The target is an XRE family DNA-binding transcriptional regulator from Paenibacillaceae, or possibly one domain of it. The binder is an antibody Fv directed at a largely helical patch of its surface.

Target sequence: MLIWMLRSLMADRGIWSGAELARLLEERAGYRLSAPSISALLTQQPRQMKADTLDALCTALDCTPGELWRHTPRGQAEGA

Starting Fv: VH: EVQLVESGGGLVQPGGSLRLSCAASGFSLSDSVVHWVRQAPGKGLEWVASILPGDGVTYYADSVKGRFTISADTSKNTAYLQMNSLRAEDTAVYYCARQSIFEPIFYWGQGTLVTVSS VL: DIQMTQSPSSLSASVGDRVTITCRASQSISSSLAWYQQKPGKAPKLLIYSASSLQSGVPSRFSGSRSGTDFTLTISSLQPEDFATYYCQQYGGRYRTFGQGTKVEIK

Backbone model:
Amino acid sequence: MLIWMLRSLMADRGIWSGAELARLLEERAGYRLSAPSISALLTQQPRQMKADTLDALCTALDCTPGELWRHTPRGQAEGA
Amino acid sequence: EVQLVESGGGLVQPGGSLRLSCAASGFSLSDSVVHWVRQAPGKGLEWVASILPGDGVTYYADSVKGRFTISADTSKNTAYLQMNSLRAEDTAVYYCARQSIFEPIFYWGQGTLVTVSS
Amino acid sequence: DIQMTQSPSSLSASVGDRVTITCRASQSISSSLAWYQQKPGKAPKLLIYSASSLQSGVPSRFSGSRSGTDFTLTISSLQPEDFATYYCQQYGGRYRTFGQGTKVEIK
Repeated sequence: MLIWMLRSLMADRGIWSGAELARLLEERAGYRLSAPSISALLTQQPRQMKADTLDALCTALDCTPGELWRHTPRGQAEGA
Repeated sequence: EVQLVESGGGLVQPGGSLRLSCAASGFSLSDSVVHWVRQAPGKGLEWVASILPGDGVTYYADSVKGRFTISADTSKNTAYLQMNSLRAEDTAVYYCARQSIFEPIFYWGQGTLVTVSS
Repeated sequence: DIQMTQSPSSLSASVGDRVTITCRASQSISSSLAWYQQKPGKAPKLLIYSASSLQSGVPSRFSGSRSGTDFTLTISSLQPEDFATYYCQQYGGRYRTFGQGTKVEIK
């Protein structure tokens, strides 16, 4: 099971809006995402993602892919 | 139309408690960051606390940590500031402000006065 | 903590003057800075966000700029309704900190 951690990672780093995230993506990773794409990342768990997008998010947030998409092995209930 | 209405201010003795409310309309708190900002009489603006209501993530200014608790009830579209162990230096007008999770645009309420004196 | 040093603390100006107010951040905040106007008894009103972006409905005589950690609010031709106190606010870290304020008075 994958849990999408984007908003909590952002908040822990003082990043509170998609516009702030978009700026950091460009500034730190040289990567542009459209406002609708960022809004989708903030409001929904993605079903798939390009490797370049994952790399840029981890670069901008100074995190690992596993911190952003936290994994729990299948058949294990969270908090069980 | 976007509106924020603060309430719950008043006169309280040092060591007392108050709970401020911020009723929101025209937007959803679940798509928001809510801030409390205060202004002592004749002084500048001071950030107090922030919450991301959907996630429950909170942050506090050092001057209020351990004494104040920010919270939100998204079903009532209302944010709260529970203020405990009040001190004279907490006397201020308290504003709630909303920032969209999408853009760094702020809307402010009218403010509510908290007076802490013996 | 990111400290915001705002100057001047007050100034007197005439209608039509060019007014400049500055804020310096104690560390990099990129462009995560807002400017507010506040009149007595009123809540602050957003003028500029992201250092230089003009809020909808704000007159074009207001502008913001950034050079490193130095930020400037400029009023190109002061109007009677512009006599107020102005604050910068950083939002580039966990805390939201305000400058001390600049009171703009009519002379």

The site runs from Arg7, Ala11 and Asp12, through a loop carrying Trp16, to a helix bearing Gly18, Ala19, Glu20, Arg23 and Glu27. Ser39, Leu42 and Thr43 complete it. Antibody residues are marked VH or VL and numbered sequentially along each chain, and unmarked residues are the target's. All structures and binding effects here come from computation, not measurement.

## Trial 1

In the VH D31N/Y59R, VL G93S variant, the interaction with the target is predicted to weaken. In the starting design, VH Tyr59 (CDR-H2) lies against Ala11, Asp12 and Trp16 and hydrogen-bonds to Asp12 and its backbone. VH Asp31 (CDR-H1) has no steady contact, and VL Gly93 (CDR-L3) only grazes Gly14 and Trp16. The variant cannot be placed reliably on the target, so its contacts are unknown and no single mutation can be blamed.

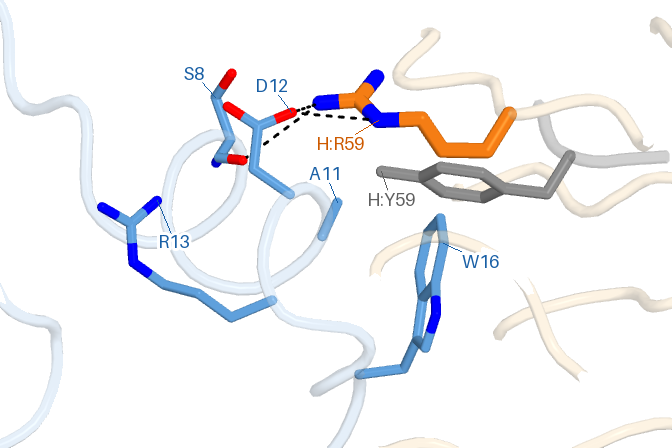
VH Y59R with Ala11, Asp12, Arg13 and Trp16, showing the old side chain in gray, the new one in orange and target residues in blue. Throughout, dashed lines are the polar contacts of just the one model drawn; the description keeps to bonds found in a majority of the models.

## Trial 2

The VL S31Y variant shows essentially unchanged predicted binding. VL Ser31 (CDR-L1) brushes Arg23, and the much larger tyrosine makes only glancing contact with Arg23 and Glu27. VH Gln99 and VL Tyr91 settle against Trp16 without a net benefit. The starting Fv remains the working design.

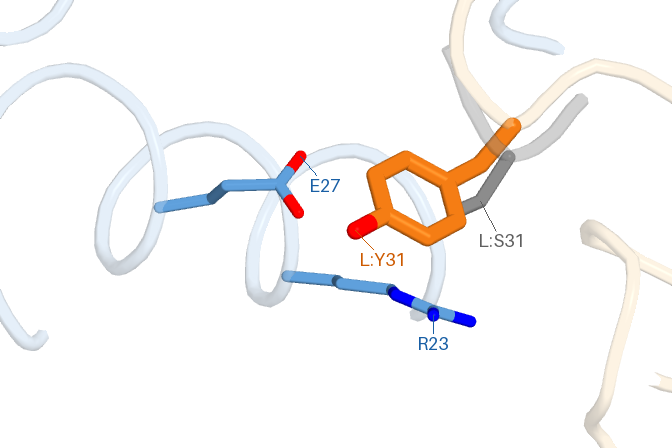
VL S31Y with Arg23 and Glu27, the old binder superposed on the new pose.

## Trial 3

Against the working design, VH V33I/Y59E, VL S30N is predicted to be a poorer binder. It alters VH Val33 (CDR-H1), which rests on Trp16, and VL Ser30 (CDR-L1), which hydrogen-bonds to Glu27, as well as VH Tyr59. No dependable pose emerges. A glutamate near Asp12 could be repelled, but that is an inference about one mutation of three.

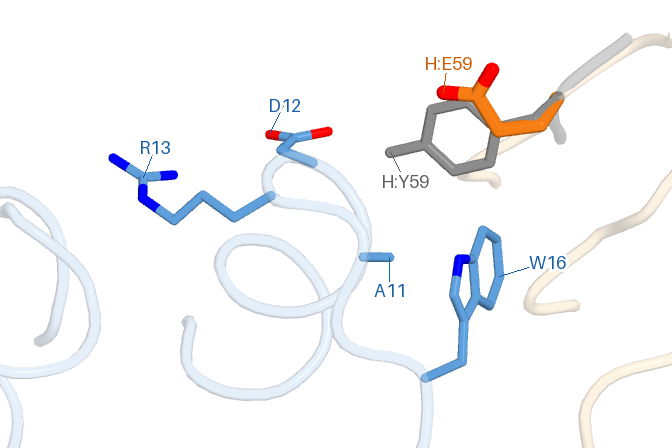
VH Y59E with Ala11, Asp12, Arg13 and Trp16.

## Trial 4

With VH Y59K/I101V/P104V, VL G93V, the modelled interaction is weakened. In CDR-H3, VH Ile101 normally contacts Arg7 and forms a backbone hydrogen bond with Gly18, while VH Pro104 skims Ser17 and Ala19. Valines shorten the first side chain and remove the proline's constraint on the loop. Lysine could in principle complement Asp12, but the pose is too uncertain to judge any of the four mutations.

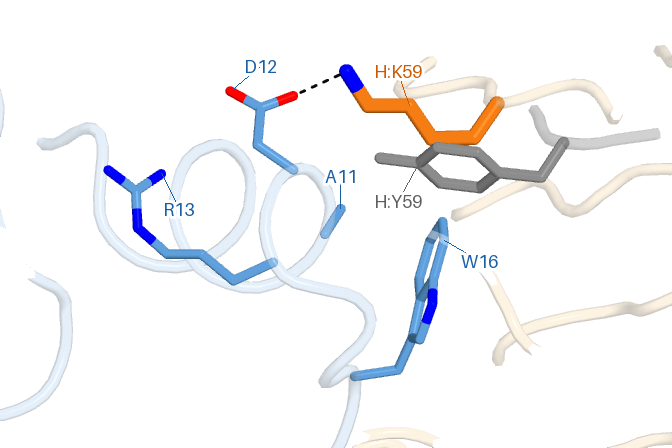
VH Y59K with Ala11, Asp12, Arg13 and Trp16.

## Trial 5

The VL S32M variant shows about the same computed binding. VL Ser32 (CDR-L1) hydrogen-bonds to Arg23, whereas methionine lies against Glu20 and Leu24. The new packing seems to offset the lost polar contact, and the working design stays as it is.

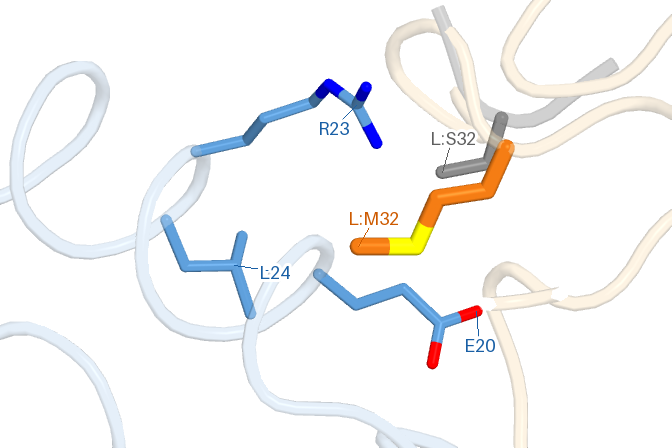
VL S32M with Glu20, Arg23 and Leu24.

## Trial 6

VH V33P/L52T/F102W, VL R94K is predicted to make the Fv a poorer binder. All four original residues engage the target. VH Val33 and VH Leu52 (CDR-H2) flank Trp16, and the leucine also reaches Arg7. VH Phe102 (CDR-H3) nestles against Ser39, Leu42 and Thr43, and VL Arg94 (CDR-L3) hydrogen-bonds to the Asp12 backbone. The variant has no trustworthy placement, so lost hydrophobic cover and an oversized ring are only possible causes.

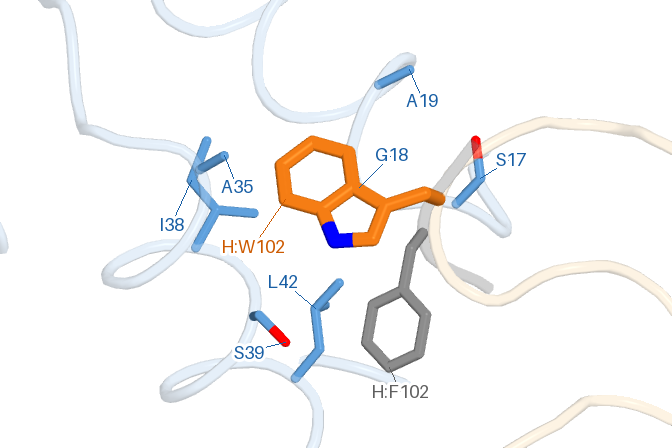
VH F102W with Gly18, Ala19, Ser39 and Leu42.

## Trial 7

In the VH D55P/Q99H, VL S31A/R96I variant, the predicted interaction is greatly strengthened. At VH 55 (CDR-H2), proline gives up the aspartate's salt bridge but still sits against Arg7. VH His99 (CDR-H3) rests on Trp16, which the glutamine only grazed, and VL Ala31 fits more closely against Arg23. VL Ile96 (CDR-L3) has no steady contact, whereas the arginine lay on Trp16. Elsewhere, VL Ser32 gains a hydrogen bond to Glu20, and the VL Gly93 backbone gains one to Trp16.

A better fit around Trp16 and a stiffer CDR-H2 are plausible explanations, though no mutation is isolated. All four are carried into the working design.

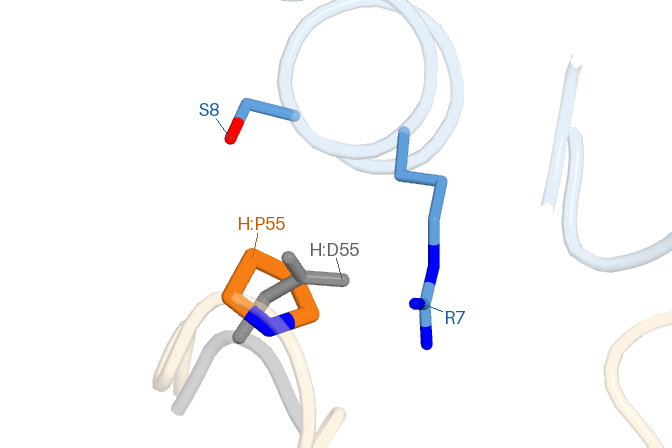
VH D55P with Arg7 and Ser8.

## Trial 8

The VL G93S variant shows improved predicted binding and becomes the working design. Serine keeps the backbone hydrogen bond to Trp16 and adds no new one, so the contacts do not explain the gain. Replacing a flexible glycine may help CDR-L3 hold its shape. The same mutation was part of trial 1, whose combined result says little about it.

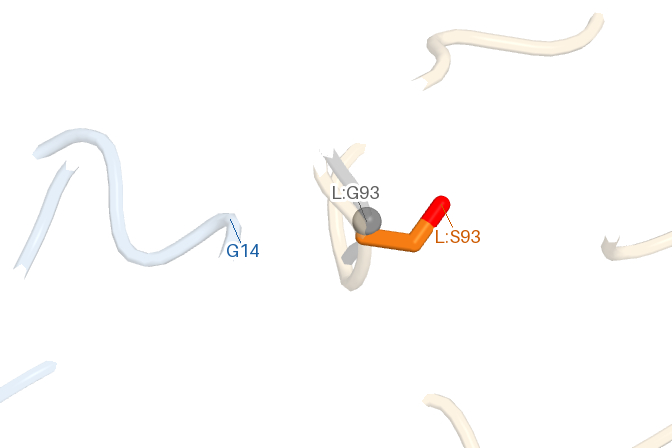
VL G93S with Gly14.

## Trial 9

Against the working design, VH P55S/F102L, VL S32P/R94Q is predicted to be a far poorer binder. VH Ser55 loses the proline's contact with Arg7 and only brushes Ser8. VH Leu102 keeps the backbone hydrogen bonds to Gly18 and Ala19 and still meets Ser39 and Leu42, but no longer reaches Thr43. VL Pro32 trades the Arg23 hydrogen bond for contact with Glu20.

VL Gln94 hydrogen-bonds to the Asp12 backbone, which the arginine now only skims, and VH Ile101 reaches Leu42. These gains apparently fall well short of the combined losses.

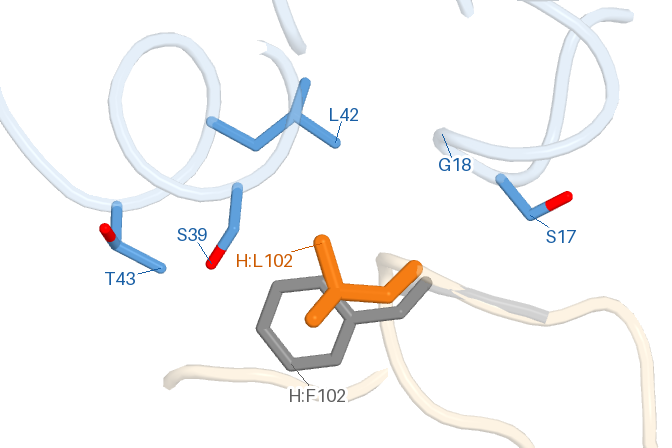
VH F102L with Gly18, Ser39, Leu42 and Thr43.

## Trial 10

With VH F102V alone, the computed interaction is weakened. The backbone hydrogen bonds to Gly18 and Ala19 survive, but the short side chain loses Ser39, Leu42 and Thr43. VH Ile101 picks up Leu42 without making good the loss. This suggests that the phenyl ring contributes by covering that patch, beyond what the backbone provides.

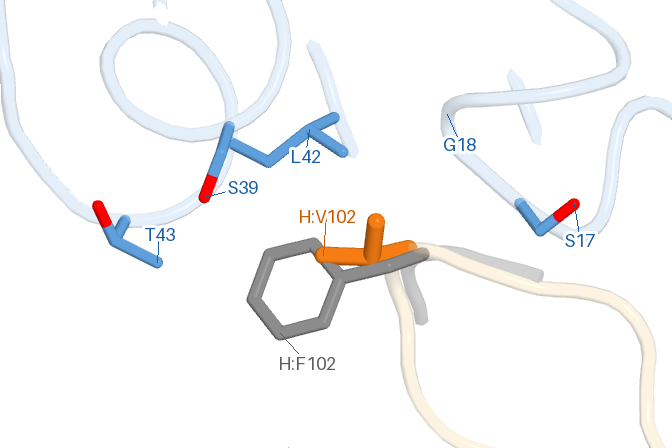
VH F102V with Gly18, Ser39, Leu42 and Thr43.

## Trial 11

The VL G92N variant shows reduced predicted binding. Glycine and asparagine at this CDR-L3 position both make only slight contact with Arg13 and Gly14, so the contacts offer no explanation. The loop may depend on glycine's small size or backbone freedom.

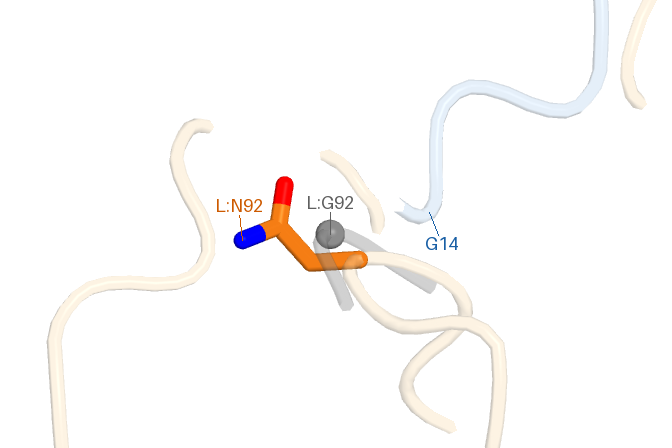
VL G92N with Gly14.

## Trial 12

VH V33L, VL S30R/S50N/R94A is predicted to leave the Fv a much poorer binder. In the working design, VH Val33 contacts Trp16 and VL Ser30 hydrogen-bonds to Arg23 and Glu27. VL Ser50 (CDR-L2) and VL Arg94 touch the target only lightly. The variant's position on the target is unresolved. Crowding at Trp16 or a new positive charge beside Arg23 could contribute, but neither is tested alone.

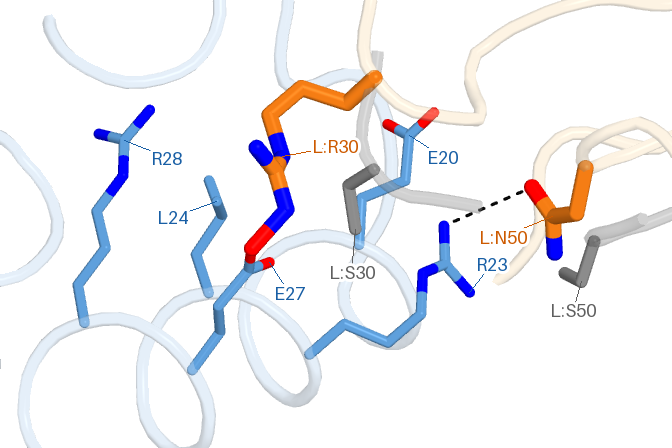
VL S30R/S50N with Glu20, Arg23, Leu24, Glu27 and Arg28.

## Trial 13

In the VH P55V/Y59D, VL S32T variant, the modelled interaction is greatly weakened. The replaced residues contact Arg7, the surface from Ala11 to Trp16, and Arg23, respectively, and no reliable pose is found without them. As in trial 3, an acid at VH 59 might be repelled by Asp12, although other mutations accompany it both times.

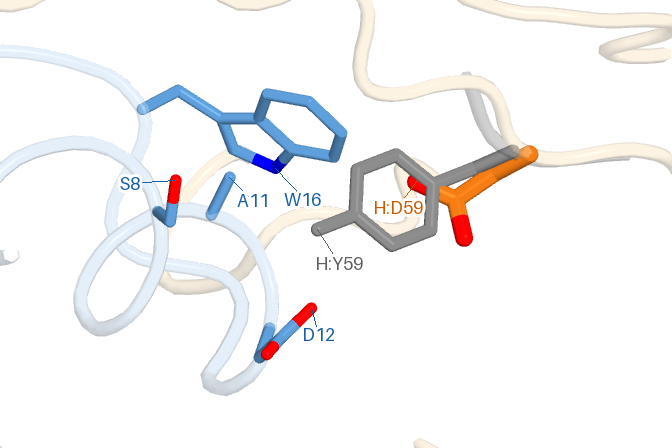
VH Y59D with Ser8, Ala11, Asp12 and Trp16, the variant superposed on the earlier design's pose.

## Trial 14

The VH S100D, VL S30I/G92S variant shows sharply reduced predicted binding. VL Ile30 lies against Glu27 but cannot make the serine's hydrogen bonds to it or to Arg23, and neighbouring VL Ser32 also loses its bond to Arg23. VH 100 (CDR-H3) and VL 92 remain marginal contacts. The broken polar network is a likely cause, but trial 11 suggests that losing VL Gly92 may matter too.

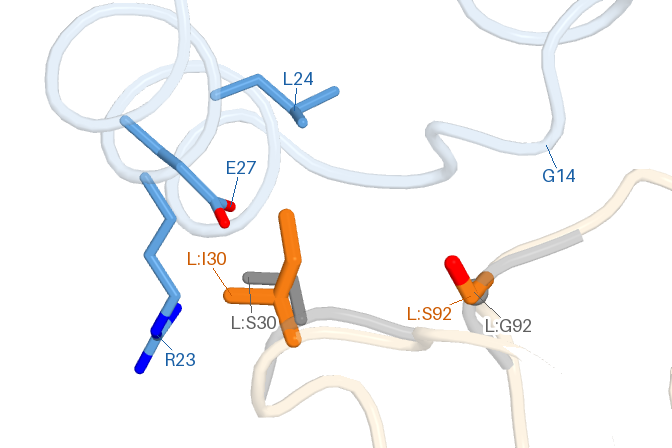
VL S30I/G92S with Gly14, Arg23, Leu24 and Glu27.

## Trial 15

Against the working design, VH S28T/D31N/Y59R is predicted to be a better binder, and all three mutations are kept. VH Arg59 replaces the tyrosine's packing and hydrogen bonds with a salt bridge to Asp12 and a hydrogen bond to the Ala11 backbone. In CDR-H1, VH Thr28 has no steady contact and VH Asn31 grazes Arg7 and Thr43. VH Val57 gains contact with Ala11, while VL Ile96 and the VL Tyr91 backbone engage Trp16.

Charge pairing with Asp12 is a plausible source of the gain, though it is not isolated. This design contains every mutation from trial 1, so their effect appears to depend on the rest of the Fv.

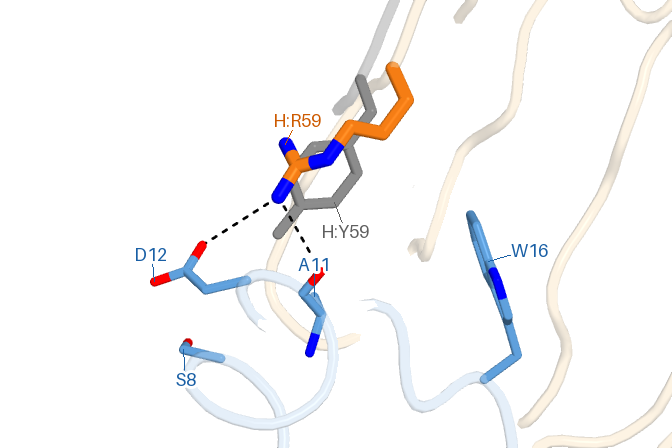
VH Y59R with Ser8, Ala11, Asp12 and Trp16.

## Trial 16

With VL S93D, the predicted interaction is preserved. Aspartate makes the same backbone hydrogen bond to Trp16 and forms no salt bridge with nearby Arg13. The position seems to act through its backbone, and the working design keeps serine.

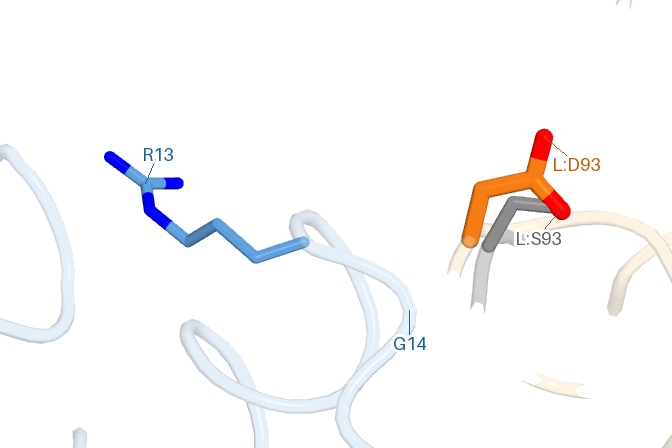
VL S93D with Arg13 and Gly14.

## Trial 17

The VH V57I, VL A31S/S32A variant shows reduced computed binding. In CDR-H2, VH Ile57 adds Ser8 to the valine's contact with Ala11, and VL Ser31 stays against Arg23. VL Ala32 loses the hydrogen bond to Arg23 and only skims Glu20, and VL Ser30 loses its Arg23 bond as well. Unlike methionine in trial 5, alanine offers little packing in exchange, which may account for the decline.

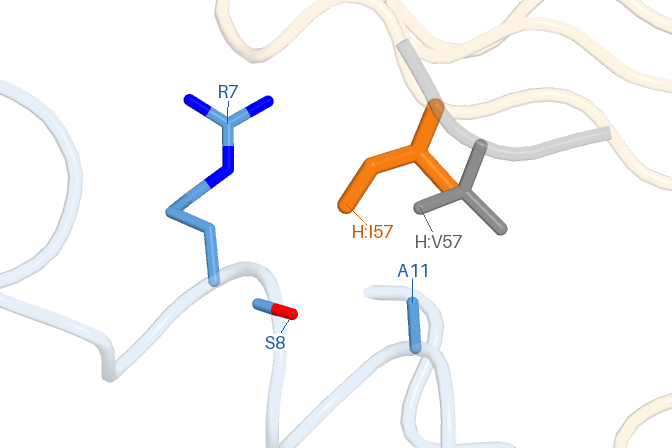
VH V57I with Arg7, Ser8 and Ala11.

## Final design

The best design is that of trial 15, carrying VH S28T/D31N/D55P/Y59R/Q99H and VL S31A/G93S/R96I. It is predicted to bind far better than the starting Fv, and its interface is modelled with confidence.

Final Fv: VH: EVQLVESGGGLVQPGGSLRLSCAASGFTLSNSVVHWVRQAPGKGLEWVASILPGPGVTRYADSVKGRFTISADTSKNTAYLQMNSLRAEDTAVYYCARHSIFEPIFYWGQGTLVTVSS VL: DIQMTQSPSSLSASVGDRVTITCRASQSISASLAWYQQKPGKAPKLLIYSASSLQSGVPSRFSGSRSGTDFTLTISSLQPEDFATYYCQQYGSRYITFGQGTKVEIK

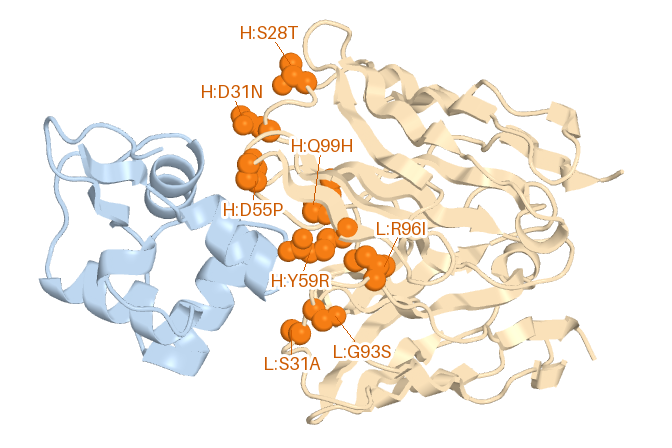
The final complex, with the target in pale blue, the Fv in pale orange and side chains that differ from the start as orange spheres.

## What the target wants

The predictions favor enclosing Trp16 from both chains. VH Val33, VH His35, VH Ser50, VH Leu52, VH His99 and VL Ile96 surround it with mostly compact or ring-shaped side chains, while VL Tyr91 and VL Ser93 bond to it through their backbones. In CDR-L3, the models prefer glycine at VL 92 and serine or aspartate at VL 93.

CDR-H3 pairs its backbone with Gly18 and Ala19, and a large hydrophobic side chain, phenylalanine among those tried, is favored at VH 102 to cover Ser39, Leu42 and Thr43. Arg7 can be met by nonpolar VH Pro55 and VH Ile101 without a salt bridge. Arginine at VH 59 suits Asp12 in the final context, though not evidently in the starting one. Small hydroxyl side chains at VL 30 and VL 32 suit Arg23 and Glu27, with methionine a neutral alternative at VL 32 in the starting Fv.

The clearest changes to avoid are shrinking VH Phe102 to valine and replacing VL Gly92 with asparagine. On evidence from combined mutations only, the predictions also disfavor an acid at VH 59, substitutions at VH 33, and giving up the CDR-L1 hydrogen bonds without compensating contact.